# Recognition of the YdaS regulator by a helical minibinder

The target is YdaS from Hyphomicrobiales, a DNA-binding transcriptional regulator of the Cro superfamily.

Target sequence: MENRDASLVSAIDRIGSAAKLATLVGVSPQALSQWRRVPPLRVLDVERVTGVPRHELRPDLYPAPCVPAPTEEAAA

The site spans helices and loops that present nonpolar side chains alongside charged ones. An 88-residue minibinder initially meets it with helices 3 and 4.

Starting binder sequence: SNPYLALAASMSRAEILEILDKIDRKLKKGKIKAGGSPENMREALAAMREIAKNDLSKDQSVFASAAKTILKENNWSWEDFLKLVEQQ

Backbone model:
């Protein structure tokens, strides 16, 4: 049973499938299937392809000093 | 309080990147005998390098915290990493 982080689930949902996300970031679907959180090396790639900001994917690695990502719903 | 932690927090971004590169090259050559997997350390170093290049924060304590987290996730001791940094 995998306990996936909510930001990873959101990233997969935005793309439509885990397999498609894997292709877009250049990892095998098997490697991505083992992720519980976005790995540190993949955070920026996942941000680029999904629009989920780095500070939502890994706030422990990329803290958000009030900088909205381009795809964040900052207009709200 | 920990002198190794204080040293890492005071280093410039360029110094950090240079030391990470040196450690990575030594791991590639098999010159570092560490308790964890060399492949995991090389992946950890690559991730730390990406943060150093892409984080606009000038707060080195934020970088040190991120590096500690990355090493923990790759089953490497922060203290062992700081010893490697000191040796460079």
């Amino acid at each position: 049973m995998e306990n996936r982080d909510a930001s990873l689930v959101s990233a997969i949902d935005r793309i439509g499938s885990a397999a498609k996300l894997a292709t877009l970031v250049g990892v095998s679907p098997q490697a991505l299937s083992q992720w519980r959180r976005v790995p540190p090396l993949r955070v920026l790639d996942v941000e680029r392809v999904t629009g989920v900001p780095r500070h939502e994917l890994r706030p422990d690695l990329y803290p958000a000093p009030c900088v909205p990502a381009p795809t964040e719903e900052a207009a709200a | 309080s920990n002198p190794y932690l204080a040293l890492a927090a005071s280093m410039s971004r360029a110094e950090i990147l240079e030391i990470l590169d040196k450690i990575d090259r030594k791991l590639k050559k098999g010159k570092i005998k560490a308790g964890g997997s060399p492949e995991n350390m090389r992946e950890a170093l690559a991730a730390m390098r990406e943060i150093a290049k892409n984080d606009l924060s000038k707060d080195q304590s934020v970088f040190a915290s991120a590096a500690k987290t990355i090493l923990k996730e790759n089953n490497w001791s922060w203290e062992d990493f700081l010893k490697l940094v000191e040796q460079q």

All structures and outcomes described here come from computation, and none from experiment. Each step makes replacements in the binder and is compared with the working design, the best one so far.

## Step 1: A46F

Ala46, in binder helix 3, rests against the target's Leu41. Replacing it with phenylalanine is predicted to destabilize the complex greatly. The variant has no reliable docking position, perhaps because the rigid ring needs more room than this contact offers.

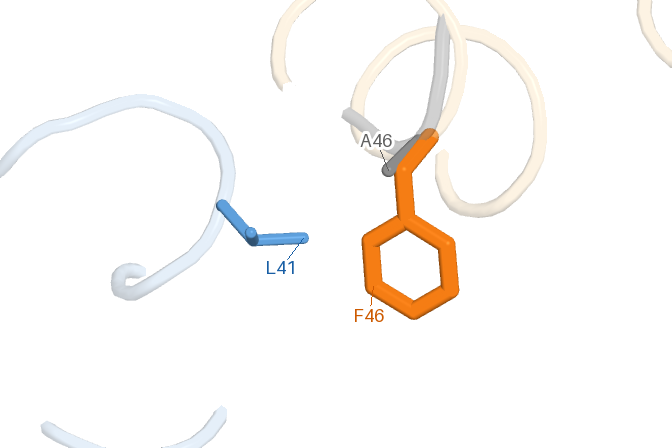
A46F beside target Leu41, overlaid on the earlier pose, with the old side chain gray, the new one orange and target residues blue. Only one of the repeated predictions is pictured each time, with dashes for its possible hydrogen bonds; the discussion ignores those that don't recur across predictions.

## Step 2: A46L, I51F and N54Y

All three positions lie in helix 3. Ala46 touches target Leu41, Ile51 meets target Leu61 and Tyr62, and Asn54 lies against target Leu44 while making a backbone hydrogen bond with target Arg54. The prediction is a large destabilization, with no dependable binding geometry. Each replacement adds bulk, so crowding is plausible, but none can be singled out.

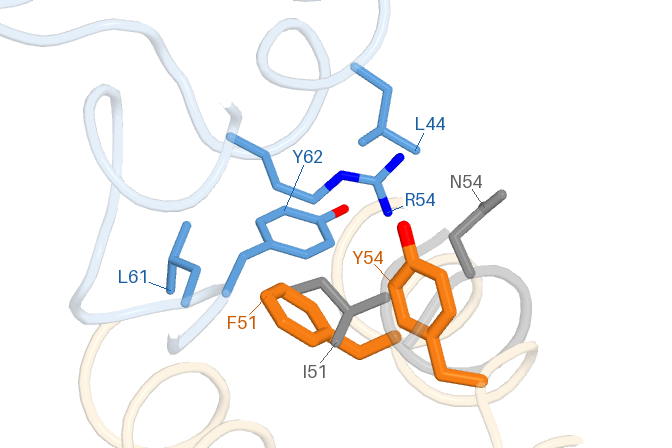
I51F and N54Y overlaid on the earlier pose, with target Leu44, Arg54, Leu61 and Tyr62.

## Step 3: A47Y

The methyl group of Ala47, in helix 3, nestles against the target's Pro40 and Leu41. Tyrosine here is predicted to destabilize the complex severely. No convincing pose emerges, which suggests that the helix approaches too closely to admit an aromatic ring.

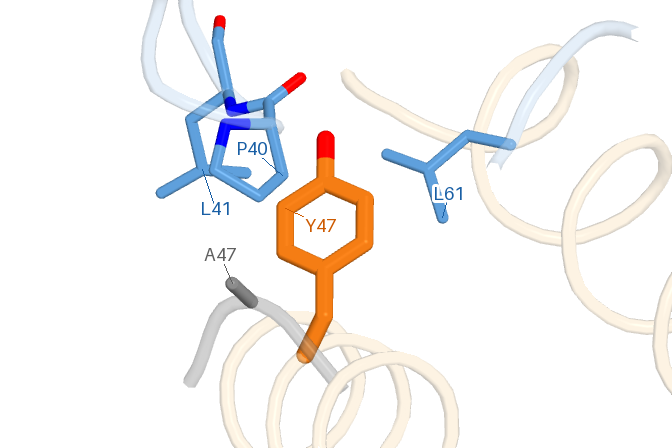
A47Y with target Pro40, Leu41 and Leu61.

## Step 4: D55E

Asp55, in the loop after helix 3, has no lasting contact with the target. Lengthening it to glutamate is predicted to stabilize the complex, and the variant becomes the working design. Glu55 lies against target Tyr62 and Pro63. The extra methylene probably lets the side chain reach these rings while keeping its charge.

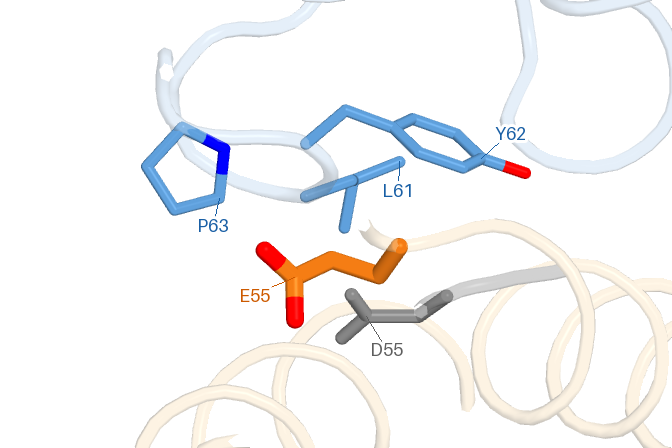
D55E with target Leu61, Tyr62 and Pro63.

## Step 5: I51M, A66L and E73L

Ile51 and, from helix 4, Ala66 both touch target Leu61, and Ile51 also meets target Tyr62. Glu73, further along helix 4, now forms salt bridges with target Arg37 and Arg58, close to the like charge of target Asp60. Together the replacements are predicted to destabilize the complex sharply, leaving its arrangement uncertain. Leucine cannot form those salt bridges, and the other replacements may disturb the fit around Leu61.

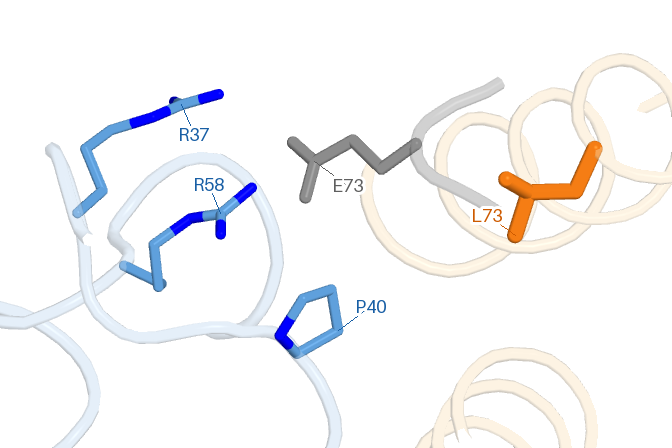
E73L overlaid on the earlier pose, with target Arg37, Pro40 and Arg58.

## Step 6: E43D, N54H and E73D

Glu43, in helix 3, leans on target Leu41. Asn54 contacts target Leu44 and Arg54, and Glu73 pairs with target Arg37 and Arg58. Although both acids keep their charge, the complex is predicted to be far less stable, and no trustworthy pose is found. The shorter aspartates may fall short of their partners, though the histidine could also be responsible.

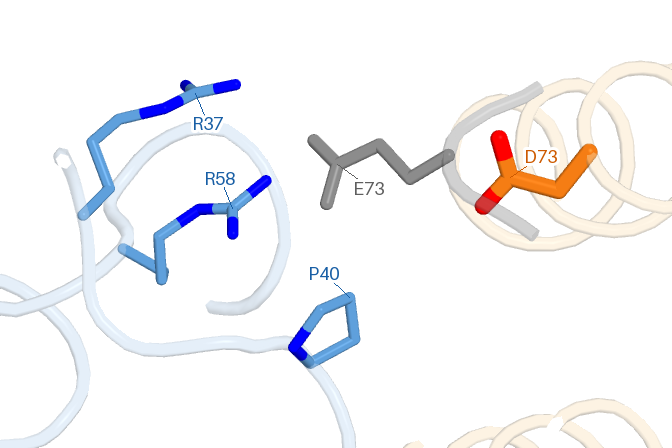
E73D overlaid on the earlier pose, with target Arg37, Pro40 and Arg58.

## Step 7: A9K

Ala9 sits in helix 1 and makes no steady contact with the target. Lysine in its place is predicted to destabilize the complex. It too stays clear of the target, so the contacts do not explain the loss.

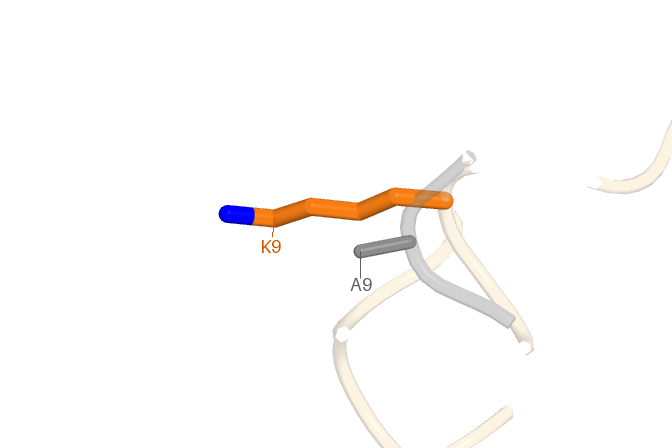
A9K, with no target residue near enough to draw.

## Step 8: E43R, E55S and L56V

Glu43 touches target Leu41, Glu55 lies against target Tyr62 and Pro63, and its loop neighbor Leu56 has no regular partner. This combination is predicted to destabilize the complex.

The binder shifts. Arg43 keeps the Leu41 contact and forms a salt bridge with target Asp45, but comes near the positive charge of target Arg42. Ser55 loses hold of the target, while Val56 reaches Pro63. Elsewhere, binder Glu50 pairs with target Arg54, and binder Thr69 and Ile70 gain target Pro40 and Leu41, respectively. Binder Ala47 leaves Pro40, and binder Asn54 loses both Leu44 and its hydrogen bond. The new contacts apparently do not repay those given up.

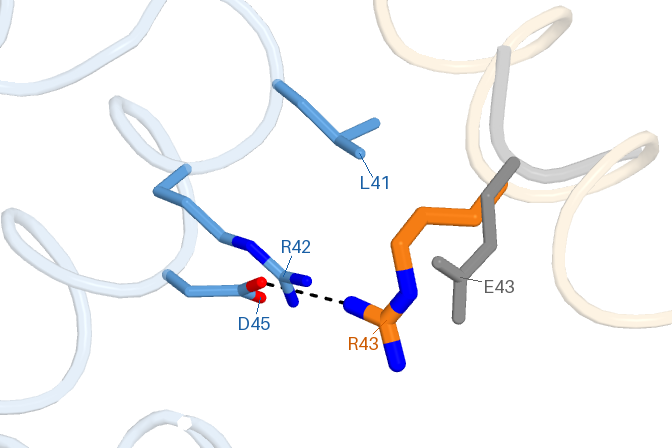
E43R with target Leu41, Arg42 and Asp45, the old binder overlaid on the new pose.

## Step 9: K29S, E50N and N54Y

Lys29, in helix 2, has no steady target contact. Glu50, in helix 3, only grazes target Leu44 and Tyr62, while Asn54 touches Leu44 and hydrogen-bonds to target Arg54. The set is predicted to stabilize the complex, and all three replacements enter the working design.

Asn50 settles against Leu44, and Ser29 remains out of contact. Tyr54 retains both interactions of the asparagine, as a bond made through the backbone can survive a change of side chain. Better coverage of Leu44 may underlie the gain, but the credit cannot be divided. Tyrosine at 54, also present in step 2, is evidently acceptable in this setting.

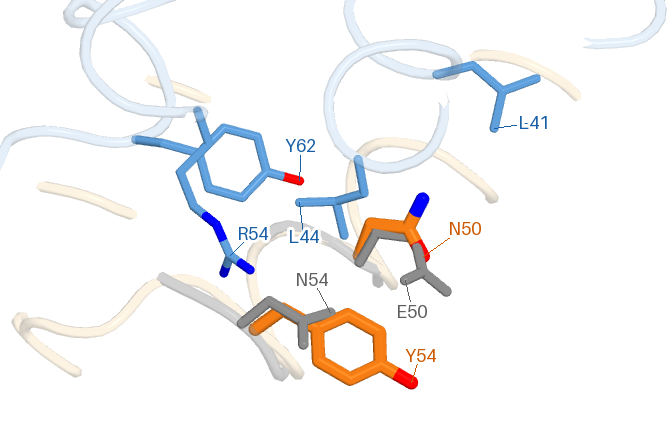
N54Y and E50N with target Leu41, Leu44, Arg54 and Tyr62.

## Step 10: I51F

Ile51 fits against the target's Leu61 and Tyr62. Phenylalanine, now introduced alone, is predicted to destabilize the complex heavily. The binder has no well-defined placement. Both residues are hydrophobic, so shape is the likely issue, and this replacement could have sufficed for the loss in step 2.

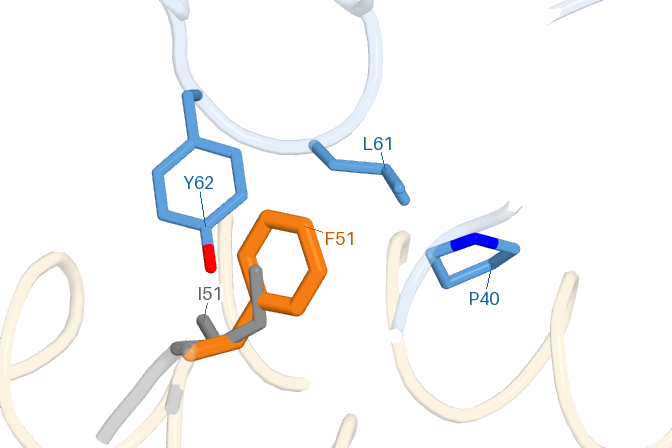
I51F overlaid on the earlier pose, with target Pro40, Leu61 and Tyr62.

## Step 11: I70V

Ile70, in helix 4, spans target Pro40 and Leu61. Trimming it to valine is predicted to leave stability essentially unchanged, and the working design keeps isoleucine. Val70 holds Pro40 but no longer reaches Leu61. That contact may be dispensable because other binder residues also cover Leu61.

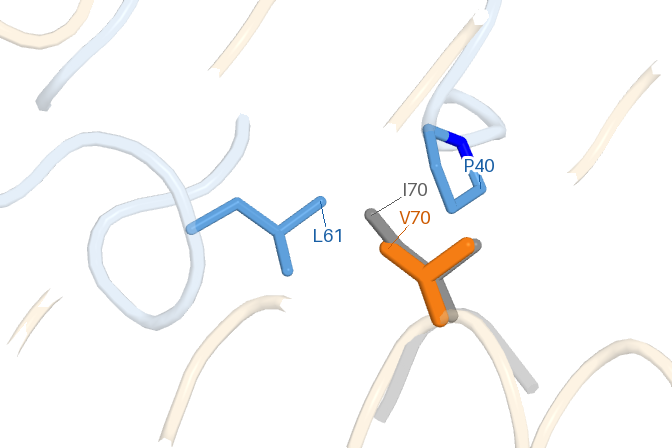
I70V with target Pro40 and Leu61.

## Step 12: E43I, E55D and E73M

Glu43 meets target Leu41, and Glu55 meets target Tyr62 and Pro63. Glu73 bridges to target Arg37 and Arg58 and now touches target Pro40 as well. A large predicted destabilization follows, with the docking unresolved. Returning to aspartate at 55 presumably forfeits the gain of step 4, and methionine cannot pair with arginine, but the individual costs are unknown.

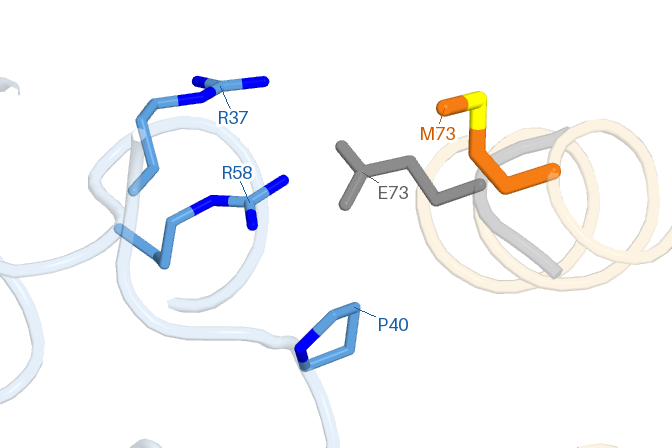
E73M overlaid on the earlier pose, with target Arg37, Pro40 and Arg58.

## Step 13: E55R

Glu55 rests on the rings of target Tyr62 and Pro63. Exchanging it for arginine is predicted to destabilize the complex greatly. No credible pose remains. Length alone seems insufficient here: the bulkier group may not fit, or its positive charge may suit this arginine-bearing site poorly.

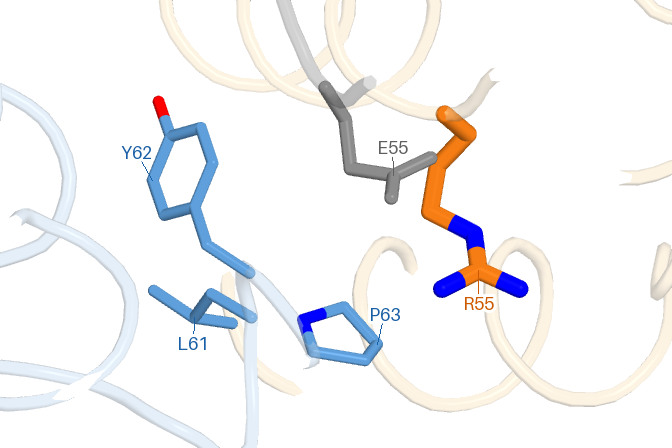
E55R with target Leu61, Tyr62 and Pro63.

## Step 14: A47S

Ala47 is tucked against target Pro40 and Leu41. Serine adds only a hydroxyl group, yet is predicted to destabilize the complex severely. The pose becomes uncertain. Burying a polar group against nonpolar side chains is costly, and serine also favors helices less. Together with step 3, this suggests a position that needs to be both small and nonpolar.

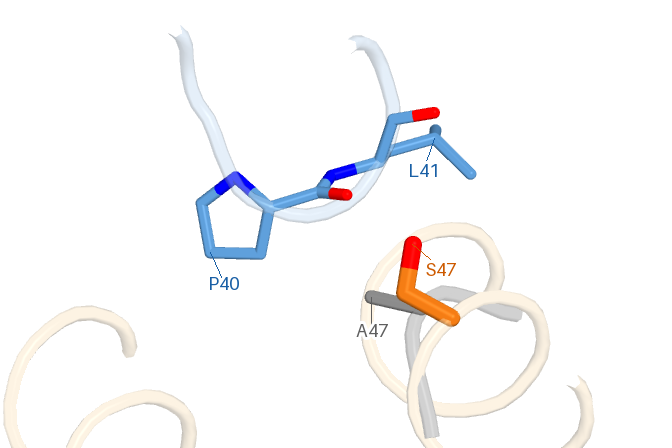
A47S overlaid on the earlier pose, with target Pro40 and Leu41.

## Step 15: S10G

Ser10, in helix 1, does not engage the target. Glycine here is predicted to stabilize the complex and is carried forward. It makes no steady contact either, so the interface offers no explanation for the gain.

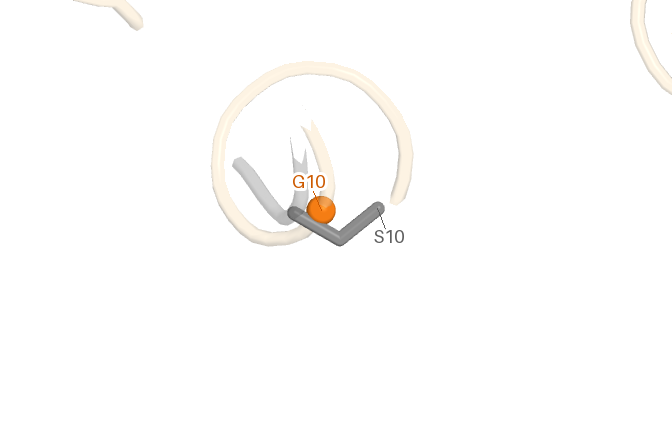
S10G, with no target residue within drawing range.

## Step 16: K26R, G35P and I70V

Lys26 in helix 2 and Gly35 in a loop have no persistent target contacts, whereas Ile70 touches target Pro40 and Leu61. The three replacements are predicted to destabilize the complex. Val70 again keeps only Pro40, and the other two stay out of contact. Since I70V alone was about neutral, suspicion falls on its companions, perhaps on proline restricting the loop.

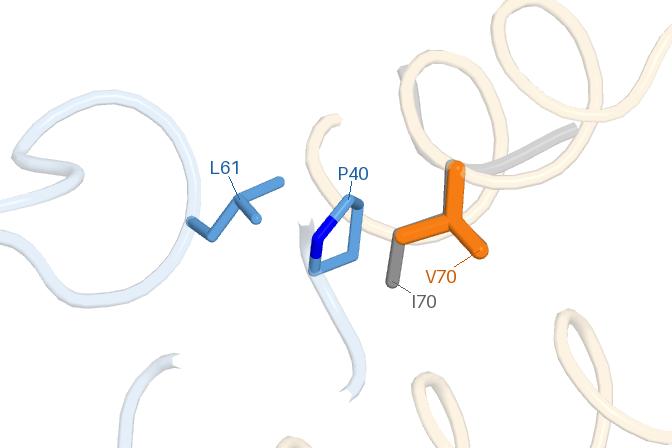
I70V with target Pro40 and Leu61.

## Step 17: E43M, N50V and Y54Q

Along helix 3, Glu43 touches target Leu41, Asn50 and Tyr54 share target Leu44, and Tyr54 hydrogen-bonds to target Arg54. The variant is predicted to form a much less stable complex and cannot be placed with confidence. Altering both partners of Leu44 may spoil the fit, although a cost from methionine cannot be excluded.

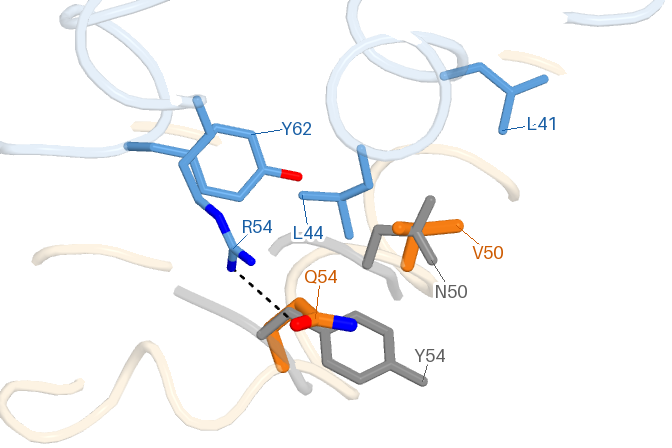
Y54Q and N50V with target Leu41, Leu44, Arg54 and Tyr62.

## Step 18: A46E

Ala46 by now only brushes target Leu41. Glutamate at this position is predicted to destabilize the complex, and alanine stays. Glu46 makes fuller contact with Leu41, but may pay for bringing a charge beside a nonpolar surface. As with phenylalanine, a larger side chain brings no benefit.

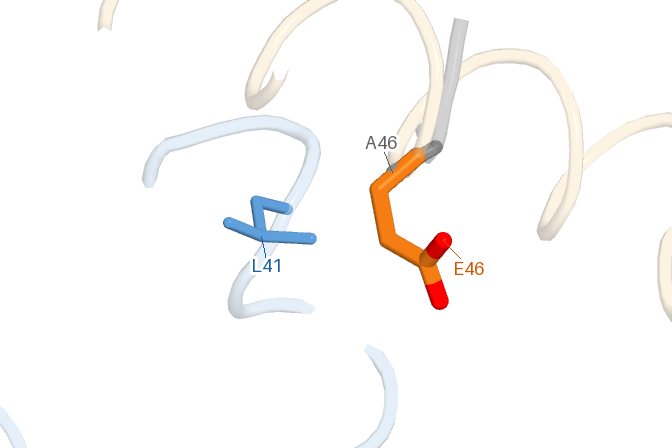
A46E with target Leu41.

## Step 19: K72D

Lys72, in helix 4, has no sustained contact with the target. With aspartate, the prediction is a destabilized complex. Asp72 gains no target partner, so any explanation is indirect. Aspartate is a poor helix former and may unsettle the helix carrying binder Glu73.

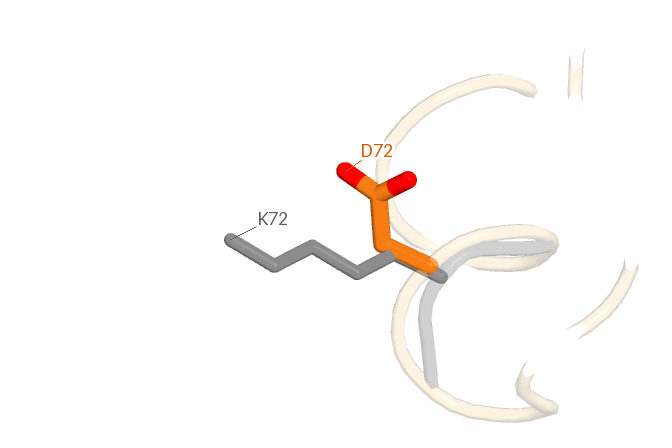
K72D, the old binder overlaid on the new pose, with no target residue near enough to draw.

## The resulting design

The best design overall carries S10G, K29S, E50N, N54Y and D55E. It is predicted to form a far more stable complex than the starting binder, with a confidently modelled interface.

Final binder sequence: SNPYLALAAGMSRAEILEILDKIDRKLKSGKIKAGGSPENMREALAAMRNIAKYELSKDQSVFASAAKTILKENNWSWEDFLKLVEQQ

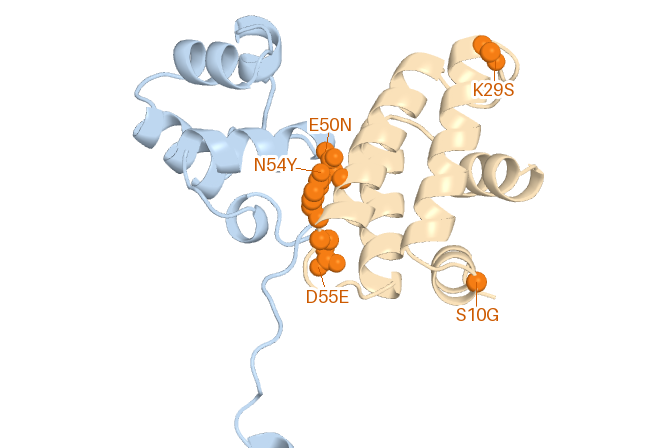
The whole final complex, with the target pale blue, the binder pale orange and side chains that differ from the start as orange spheres.

## What this target asks of a binder

The predictions favor a close fit over the target's nonpolar residues. On helix 3, binder Ala47 meets target Pro40 and Leu41 and is best kept small and nonpolar, while Ile51 offers a branched aliphatic shape to target Leu61 and Tyr62. Glu43 touches target Leu41, and Asn50 and Tyr54 cover target Leu44, with a backbone hydrogen bond to target Arg54. In the following loop, glutamate is favored at 55 for reaching target Tyr62 and Pro63, and Leu56 meets target Pro65.

On helix 4, binder Val62 touches target Pro63, and Ala66, Thr69 and Ile70 surround target Leu61, with valine tolerated at 70. Glu73 supplies a long acidic side chain to target Arg37 and Arg58. Every variant that alters Glu43 or Glu73 fares worse, although neither is replaced alone.

The predictions weigh against larger side chains at binder position 46, bulk or polarity at 47, phenylalanine at 51 and arginine at 55. They also disfavor lysine at 9 and aspartate at 72, showing that positions without target contacts still deserve care.